The target is a lysozyme inhibitor from Campylobacterales.

Target sequence: MKYLLALVLLSPALFASKVFEQNIKYTCLNTYNIIQGKRITLSYDEAIKKPLKIMLHKNKLYSSADEIYEFKMKKNELISYSNEKTMLLLDKDLGLGLVPKKGRGAYQYYYQCVKTRK

Starting minibinder sequence: DDFLDLDDDDDGDDGDKRRRKLAKKWFKQDGEDDDEAARKYKAAENVPEELMVQFKDDGDDEEKFEEKALLRFLLWRRWLRSQ

Predicted complex (target, then binder):
């Protein structure tokens, strides 16, 4: 049974480290916004200074804008989260949309995200 | 499948507090993760005209608002795939 003990010894340290720190993290940069029917984009220098960071865990999404969103719906390749103020949309290509409920869609903010490690 | 991992095995209030604290710590990190996002940044060009149309305000019907937002996002995703 030496091989079973060796496998157990090799697995537990790696497994414990990854399980306790495993969260899905995205760093998102604004690509364009729609404000009252007009497309408005940040300059590159402005976009890279204002990343939106999100962390997903189970049915919750935490944002660097100090917001928490709850899972709302999953349809095909889209998933939506919401809170009392904003609807957040995310697709499999890591496009992210923020649509504030106030203004009934007059303000829309779109980001492109990359998955970050750790 | 990271995008679709919706396991609802929540630890209640203590888990939420721990997760919020971890997220705030990660959000305060700068530099390395921001550099990776900046290297992959690409401004959107040729935004579809359907995304330029403002929603009509029709009162308190939140379900119609959410349906319209979802539809517009689907059009944006379709546009991304065609690029």
């Amino acid at each position: 049974m030496k091989y079973l003990l060796a496998l157990v010894l090799l697995s537990p340290a790696l497994f414990a480290s990854k399980v306790f720190e495993q969260n899905i993290k995205y760093t998102c940069l604004n690509t364009y916004n729609i404000i009252q029917g007009k497309r408005i984009t940040l300059s590159y220098d402005e976009a890279i200074k204002k990343p939106l960071k999100i962390m997903l865990h189970k049915n919750k999404l935490y944002s660097s804008a100090d917001e928490i969103y709850e899972f709302k719906m999953k349809k095909n390749e889209l998933i939506s989260y919401s809170n009392e103020k904003t609807m957040l949309l995310l697709d499999k290509d890591l496009g992210l949309g923020l649509v504030p409920k106030k203004g009934r869609g007059a303000y829309q903010y779109y980001y492109q995200c990359v998955k970050t490690r750790k | 499948d990271d995008f679709l991992d919706l396991d609802d095995d929540d630890d209640g209030d203590d888990g939420d507090k721990r997760r919020r604290k971890l997220a705030k710590k990660w959000f305060k990190q700068d530099g390395e993760d921001d550099d990776e996002a900046a290297r992959k940044y690409k401004a959107a060009e040729n935004v579809p005209e359907e995304l330029m149309v403002q929603f009509k305000d029709d009162g308190d019907d939140e379900e119609k608002f959410e349906e319209k937002a979802l539809l517009r996002f689907l059009l944006w995703r379709r546009w991304l795939r065609s690029q």

All structures and binding outcomes here were predicted computationally, and none was measured.

## Candidate 1: Asn46Asp

The binder's loop residue Asn46 only grazed target Arg39. Compared with the parent sequence, initially the starting design, Asn46Asp showed no change in predicted affinity and was not kept. Aspartate remained at the fringe of Arg39, apparently too loosely placed to exploit its charge.

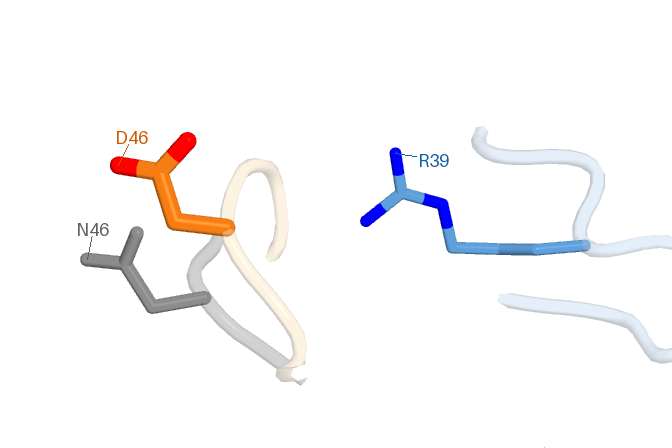
Asn46Asp beside target Arg39, with the old side chain gray, the new one orange and target residues blue. Here and below, any dashes link polar atoms that lie close in one sampled model; the text counts only contacts that most of the models share.

## Candidate 2: Asp30Met + Asp57Leu + Glu66Gln

Binder loop residues Asp30 and Asp57 brushed target Lys53 and Arg104, respectively. Glu66, in helix 3, formed a salt bridge with target Lys72 and lay against Met87. The candidate was predicted to bind worse than the parent sequence and was dropped. No reliable pose emerged. Each edit removed an acid near a basic target residue, a plausible but unresolved cause.

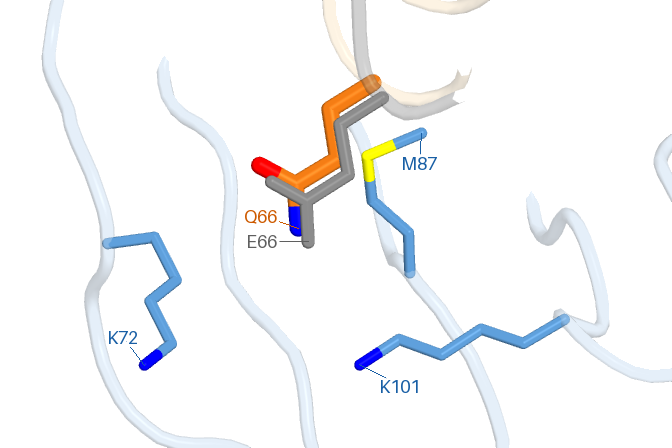
Glu66Gln with target Lys72, Met87 and Lys101.

## Candidate 3: Leu6Arg

Leu6, in the binder's N-terminal loop, rested on target Phe71. With Leu6Arg applied, predicted binding was maintained, and the parent sequence stayed. Arginine found no stable partner, suggesting that the hydrophobic contact had contributed little.

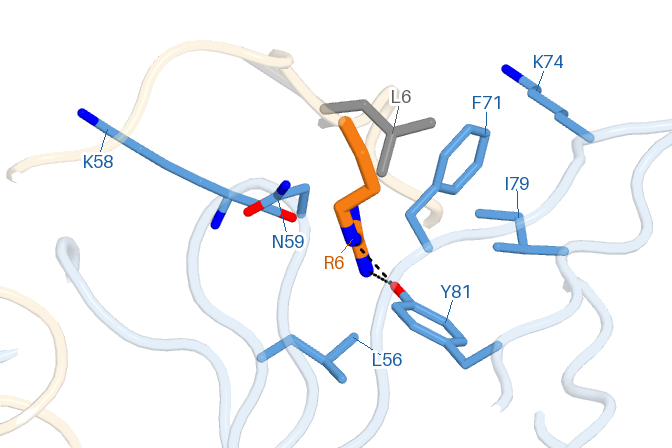
Leu6Arg near target Lys58, Phe71 and Lys74.

## Candidate 4: Asp57Glu

The binder's Asp57 sat in a loop at the edge of target Arg104. Here Asp57Glu kept modelled binding steady and was not retained. The longer acid still only skimmed Arg104, so extra reach apparently offered nothing.

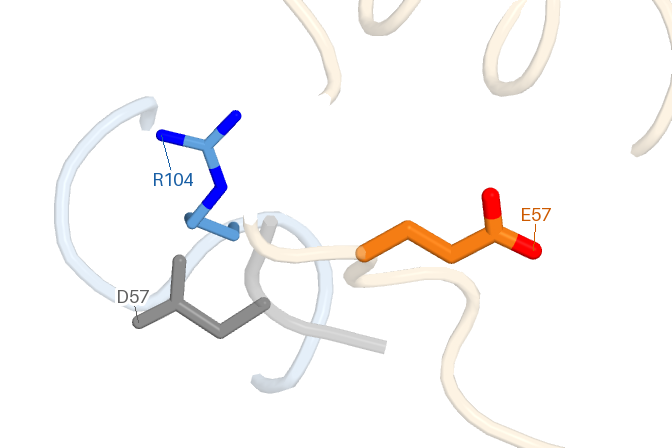
Asp57Glu beside target Arg104.

## Candidate 5: Arg19Gln + Asp33Gln + Tyr41Leu

Binder Arg19 (helix 1) contacted target His57 and Tyr62, and Asp33 (helix 2) met target Thr116. The binder's loop residue Tyr41 covered target Leu29, Tyr44 and Ala47 and hydrogen-bonded to the Asn30 backbone.

The variant showed unchanged predicted binding and was set aside. Gln19 kept the old contacts and added a hydrogen bond to target Asn23, while Gln33 made only glancing contact. Leu41 packed against target Leu29, Thr31 and Tyr44, perhaps supplying enough hydrophobic bulk to replace the ring.

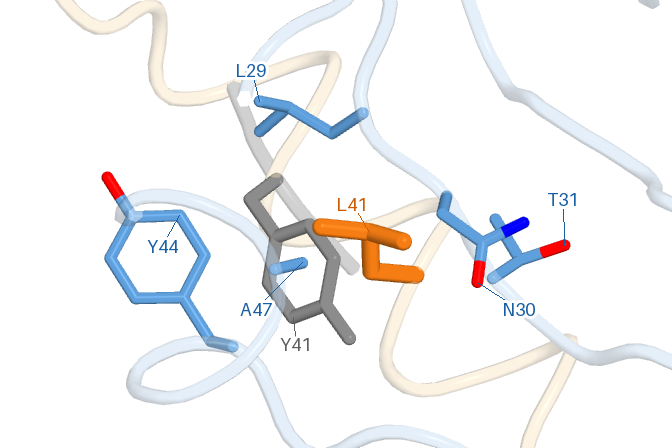
Tyr41Leu with target Leu29, Thr31 and Tyr44, the old binder overlaid on the new pose.

## Candidate 6: Arg20Tyr + Lys42Ile + Glu66Val

Binder Arg20 (helix 1) lay on target Tyr62 and Ile68 and paired with Asp66. Binder Lys42, in a loop, grazed target Thr31, while Glu66 engaged target Lys72 and Met87. Against the parent sequence, the candidate showed a predicted loss of affinity and was discarded. Its placement was uncertain. Removing salt-bridging residues may have mattered, although no edit could be singled out.

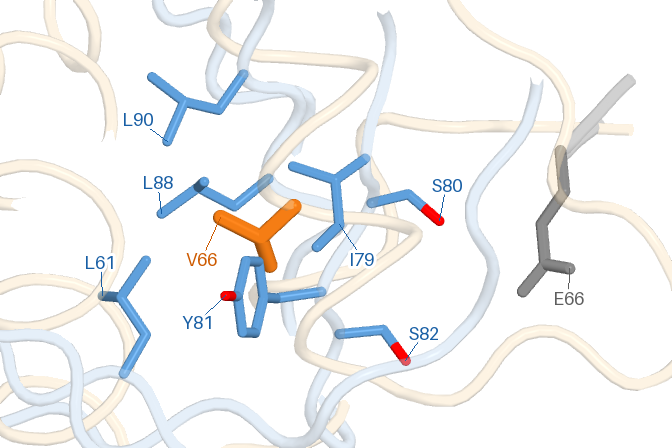
Glu66Val with target Leu61, Ile79, Tyr81 and Leu88, the variant overlaid on the earlier pose.

## Candidate 7: Ala44Pro

The binder's loop residue Ala44 leaned on target Tyr32. Ala44Pro was predicted to bind better and became the parent sequence. Proline kept that contact, and farther away binder Phe3 settled onto target Met55 and Tyr62. Proline suits packing against aromatic rings and restricts the backbone, so it may have steadied the loop.

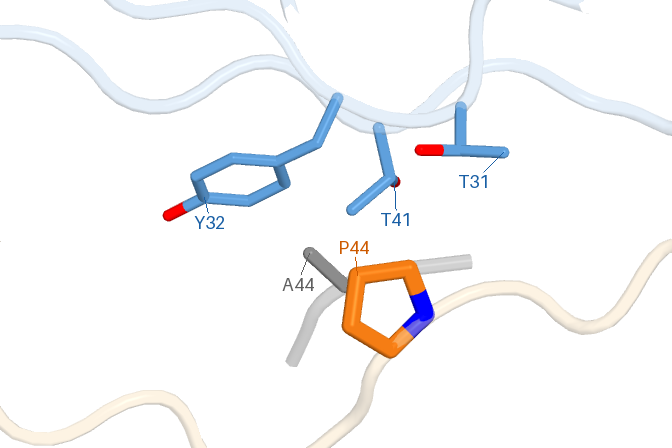
Ala44Pro with target Thr31, Tyr32 and Thr41.

## Candidate 8: Glu36Asp + Arg72Leu + Arg78Leu

Binder Glu36 (helix 2) touched target Val114 and formed a salt bridge with Arg117. In binder helix 3, Arg72 met target Gln108 and Arg78 had no consistent partner. With these edits, predicted binding was reduced, and they were dropped. Asp36 lost the bridge, Leu72 merely brushed target Gln108 and Tyr110, and Leu78 remained unengaged. The shorter side chains at 36 and 72 may have lacked the necessary reach.

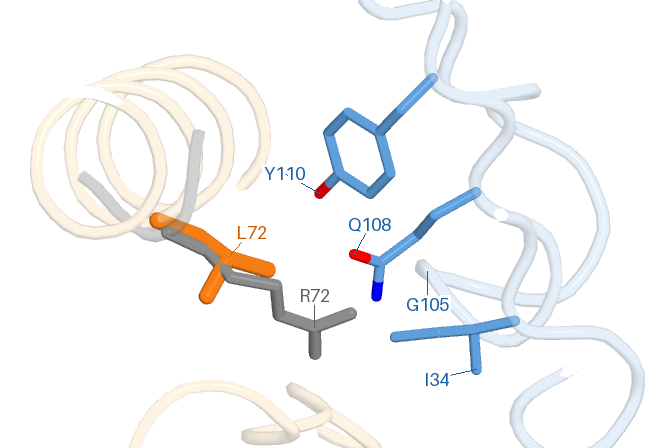
Arg72Leu with target Ile34, Gly105, Gln108 and Tyr110.

## Candidate 9: Ala37Pro

Ala37, in binder helix 2, sat against target Leu29 and Val114. Here Ala37Pro left computed binding level and was not adopted. Proline made no lasting contact, and binder Asp34 lost its salt bridge to target Lys53. The contacts did not explain this tolerance.

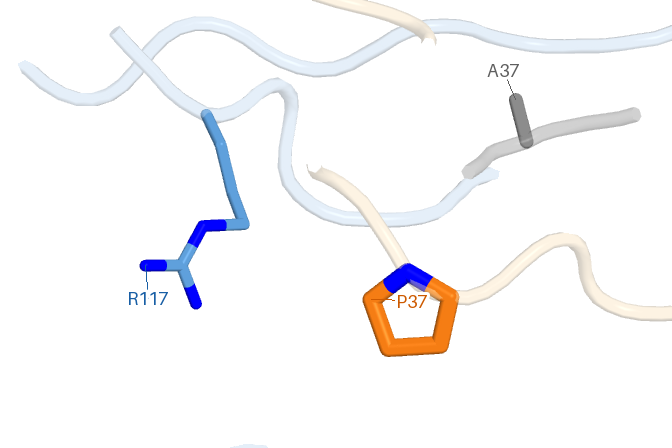
Ala37Pro with target Arg117, the old binder overlaid on the new pose.

## Candidate 10: Phe27Pro + Asp33Pro + Ala69Glu

Binder Phe27 (helix 1) spread across target Lys25, Lys53 to Met55 and Tyr62 to Ser64, with a backbone hydrogen bond to Lys53. Binder Asp33 hydrogen-bonded to target Thr116, and Ala69 (helix 3) touched target Val99.

The variant showed unchanged predicted binding, leaving the parent sequence in place. Pro27 only skimmed target Lys53, Pro33 met Leu29, and Glu69 stayed on Val99. The pose shifted, and binder Trp26 gained packing against target Lys53 and Ile54, possibly compensating for the missing ring.

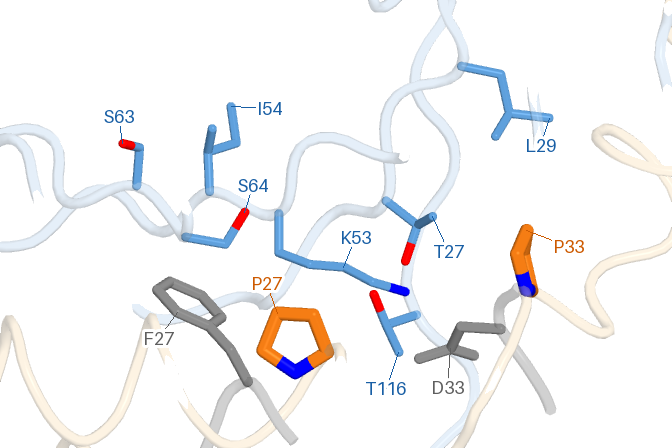
Phe27Pro + Asp33Pro with target Leu29, Lys53, Ile54 and Thr116.

## Candidate 11: Tyr41Ser

Binder Tyr41 now covered target Thr31, Tyr44 and Ala47 and hydrogen-bonded to the Leu42 backbone. Compared with the parent sequence, Tyr41Ser lost predicted affinity and was rejected. Serine reached only Thr31. Since leucine had been tolerated in Candidate 5, albeit alongside other edits, hydrophobic bulk probably mattered more than a hydroxyl.

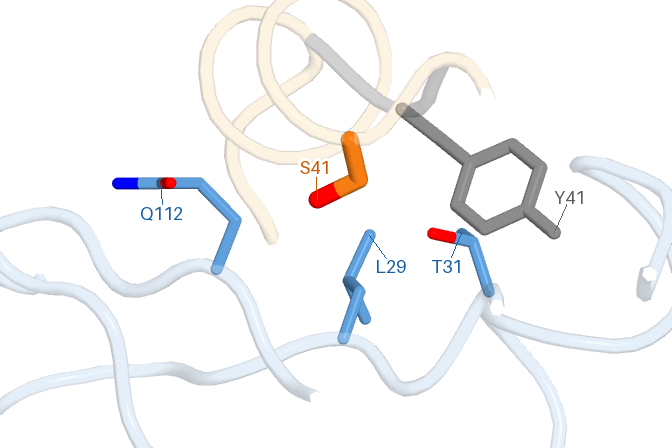
Tyr41Ser with target Leu29, Thr31 and Gln112, the old binder overlaid on the new pose.

## Candidate 12: Phe27Val + Leu51Gln + Glu66Thr

Binder Phe27 occupied the patch around target Met55 and Tyr62, loop residue Leu51 grazed target Ile34, and Glu66 paired with target Lys72. The candidate was expected to bind worse than the parent sequence and was dropped.

Val27 and Gln51 made only marginal contacts, while Thr66 kept target Met87 but lost the bridge. Phe27 had been replaceable once, in a shifted pose, whereas every candidate lacking Glu66 fared worse. That implicated the acid, though it was never edited alone.

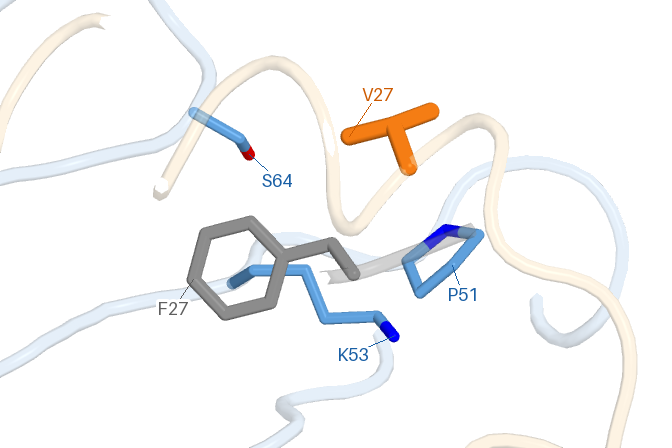
Phe27Val with target Pro51, Lys53 and Ser64, the old binder overlaid on the new pose.

## Candidate 13: Ala43Arg

The binder's loop residue Ala43 scarcely reached target Leu42. With Ala43Arg applied, predicted binding was enhanced, and this became the parent sequence. Arginine lay along target Thr41 and hydrogen-bonded to the Leu42 backbone, while binder Tyr41 switched its hydrogen bond to the target's Asn30 backbone. A long hydrogen-bond donor probably reached a target loop that alanine had left largely unused.

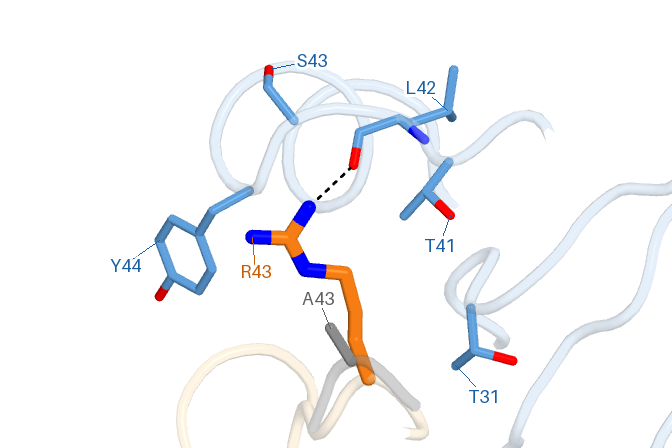
Ala43Arg with target Thr41, Leu42 and Ser43.

## Candidate 14: Ala23Phe + Met52Gln + Trp76Tyr

Binder Ala23 (helix 1) brushed target Tyr62, loop residue Met52 rested on target Arg39, and Trp76 (helix 3) contacted target Tyr32 and Tyr110. Here the edits kept modelled binding steady and were not carried forward. Phe23 packed against target Met55 and Tyr62, and Gln52 made only light contacts. Tyr76 preserved tryptophan's partners, suggesting that either aromatic could serve.

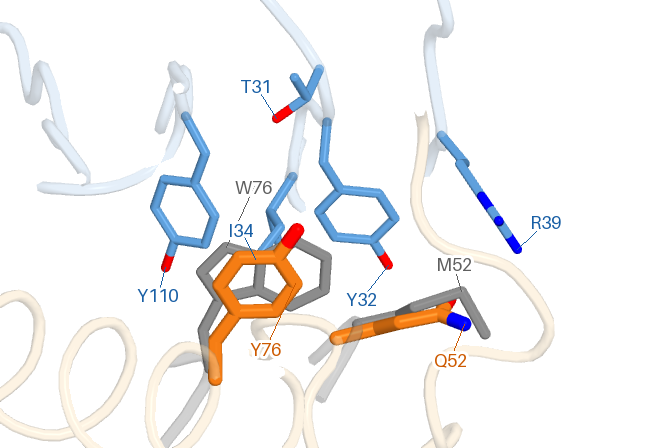
Met52Gln + Trp76Tyr with target Tyr32, Ile34, Arg39 and Tyr110.

## Candidate 15: Ala23Phe

This edit alone enlarged binder Ala23, at the margin of target Tyr62. The variant showed unchanged predicted binding and was not kept. The ring reached target Met55, His57 and Tyr62, but may have added little to a patch that binder Phe3 and Phe27 already served.

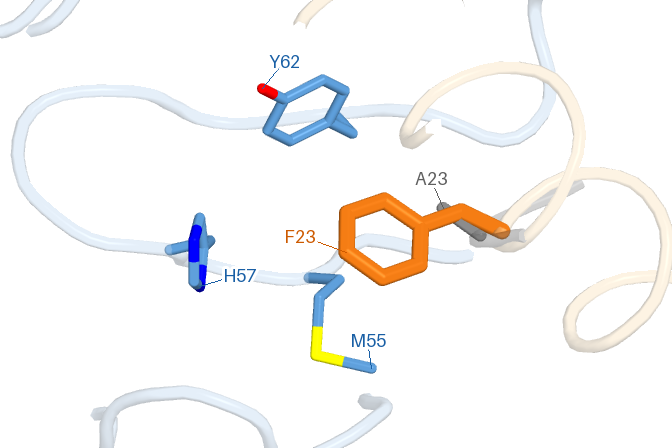
Ala23Phe with target Met55, His57 and Tyr62.

## Candidate 16: Met52Gln + Gln54Asp + Phe55Leu

In the binder loop before helix 3, Met52 touched target Arg39, Gln54 contacted target Gln36 and hydrogen-bonded to the Gly37 backbone, and Phe55 met target Gly105 and Gln108. Compared with the parent sequence, the candidate gained predicted affinity and was adopted.

Gln52 moved onto target Ile34, while Asp54 kept the old interactions and added Ala106. Leu55 additionally reached target Val99 and formed a backbone-to-backbone hydrogen bond with Gly105, and binder Val53 gained a backbone hydrogen bond to target Gln108. The loop probably seated more closely, but no edit could be credited individually.

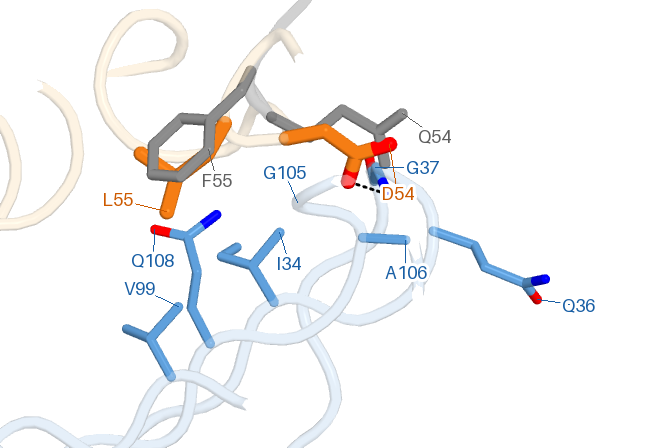
Gln54Asp + Phe55Leu with target Gln36, Gly37, Val99, Gly105 and Ala106.

## What the predictions favor

The best design, Candidate 16, carried Ala43Arg + Ala44Pro + Met52Gln + Gln54Asp + Phe55Leu and was predicted to bind far better than the starting design.

Final sequence: DDFLDLDDDDDGDDGDKRRRKLAKKWFKQDGEDDDEAARKYKRPENVPEELQVDLKDDGDDEEKFEEKALLRFLLWRRWLRSQ

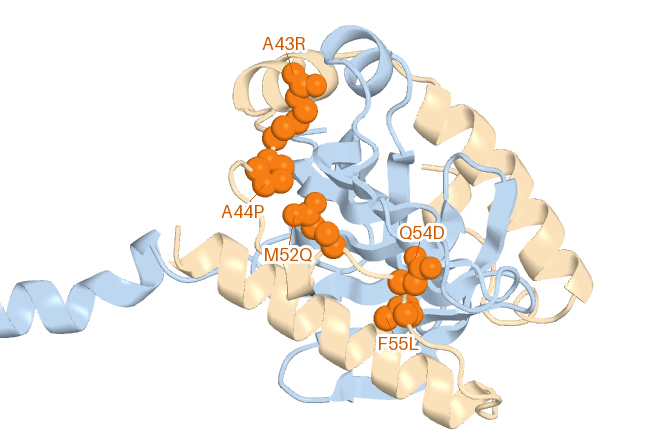
The final complex, with the target pale blue, the binder pale orange and side chains differing from the start as orange spheres.

The predictions favored a close-fitting loop between binder helices 2 and 3: a bulky hydrophobe at 41 over target Leu29 and Tyr44, arginine at 43 reaching the target's Leu42 backbone, and proline at 44 against target Tyr32. Gln52, Asp54 and Leu55 were favored as a set.

Binder helix 3 supplied nonpolar packing, with Leu70 and the never-edited Phe73 on target Leu78 and Leu89, and an aromatic at 76 against target Tyr32 and Tyr110. Binder Phe27 covered the target's Met55 and Tyr62 patch, although one shifted pose managed without it.

Complementary charges also appeared worth preserving, particularly binder Glu66 near target Lys72 and Lys101, and more tentatively Glu36 near target Arg117 and Arg20 near target Asp66. The predictions argued against a small polar residue at binder position 41 and against combinations that removed these charge pairs. Extra bulk at 23 and conservative edits at 46 or 57 brought no predicted benefit.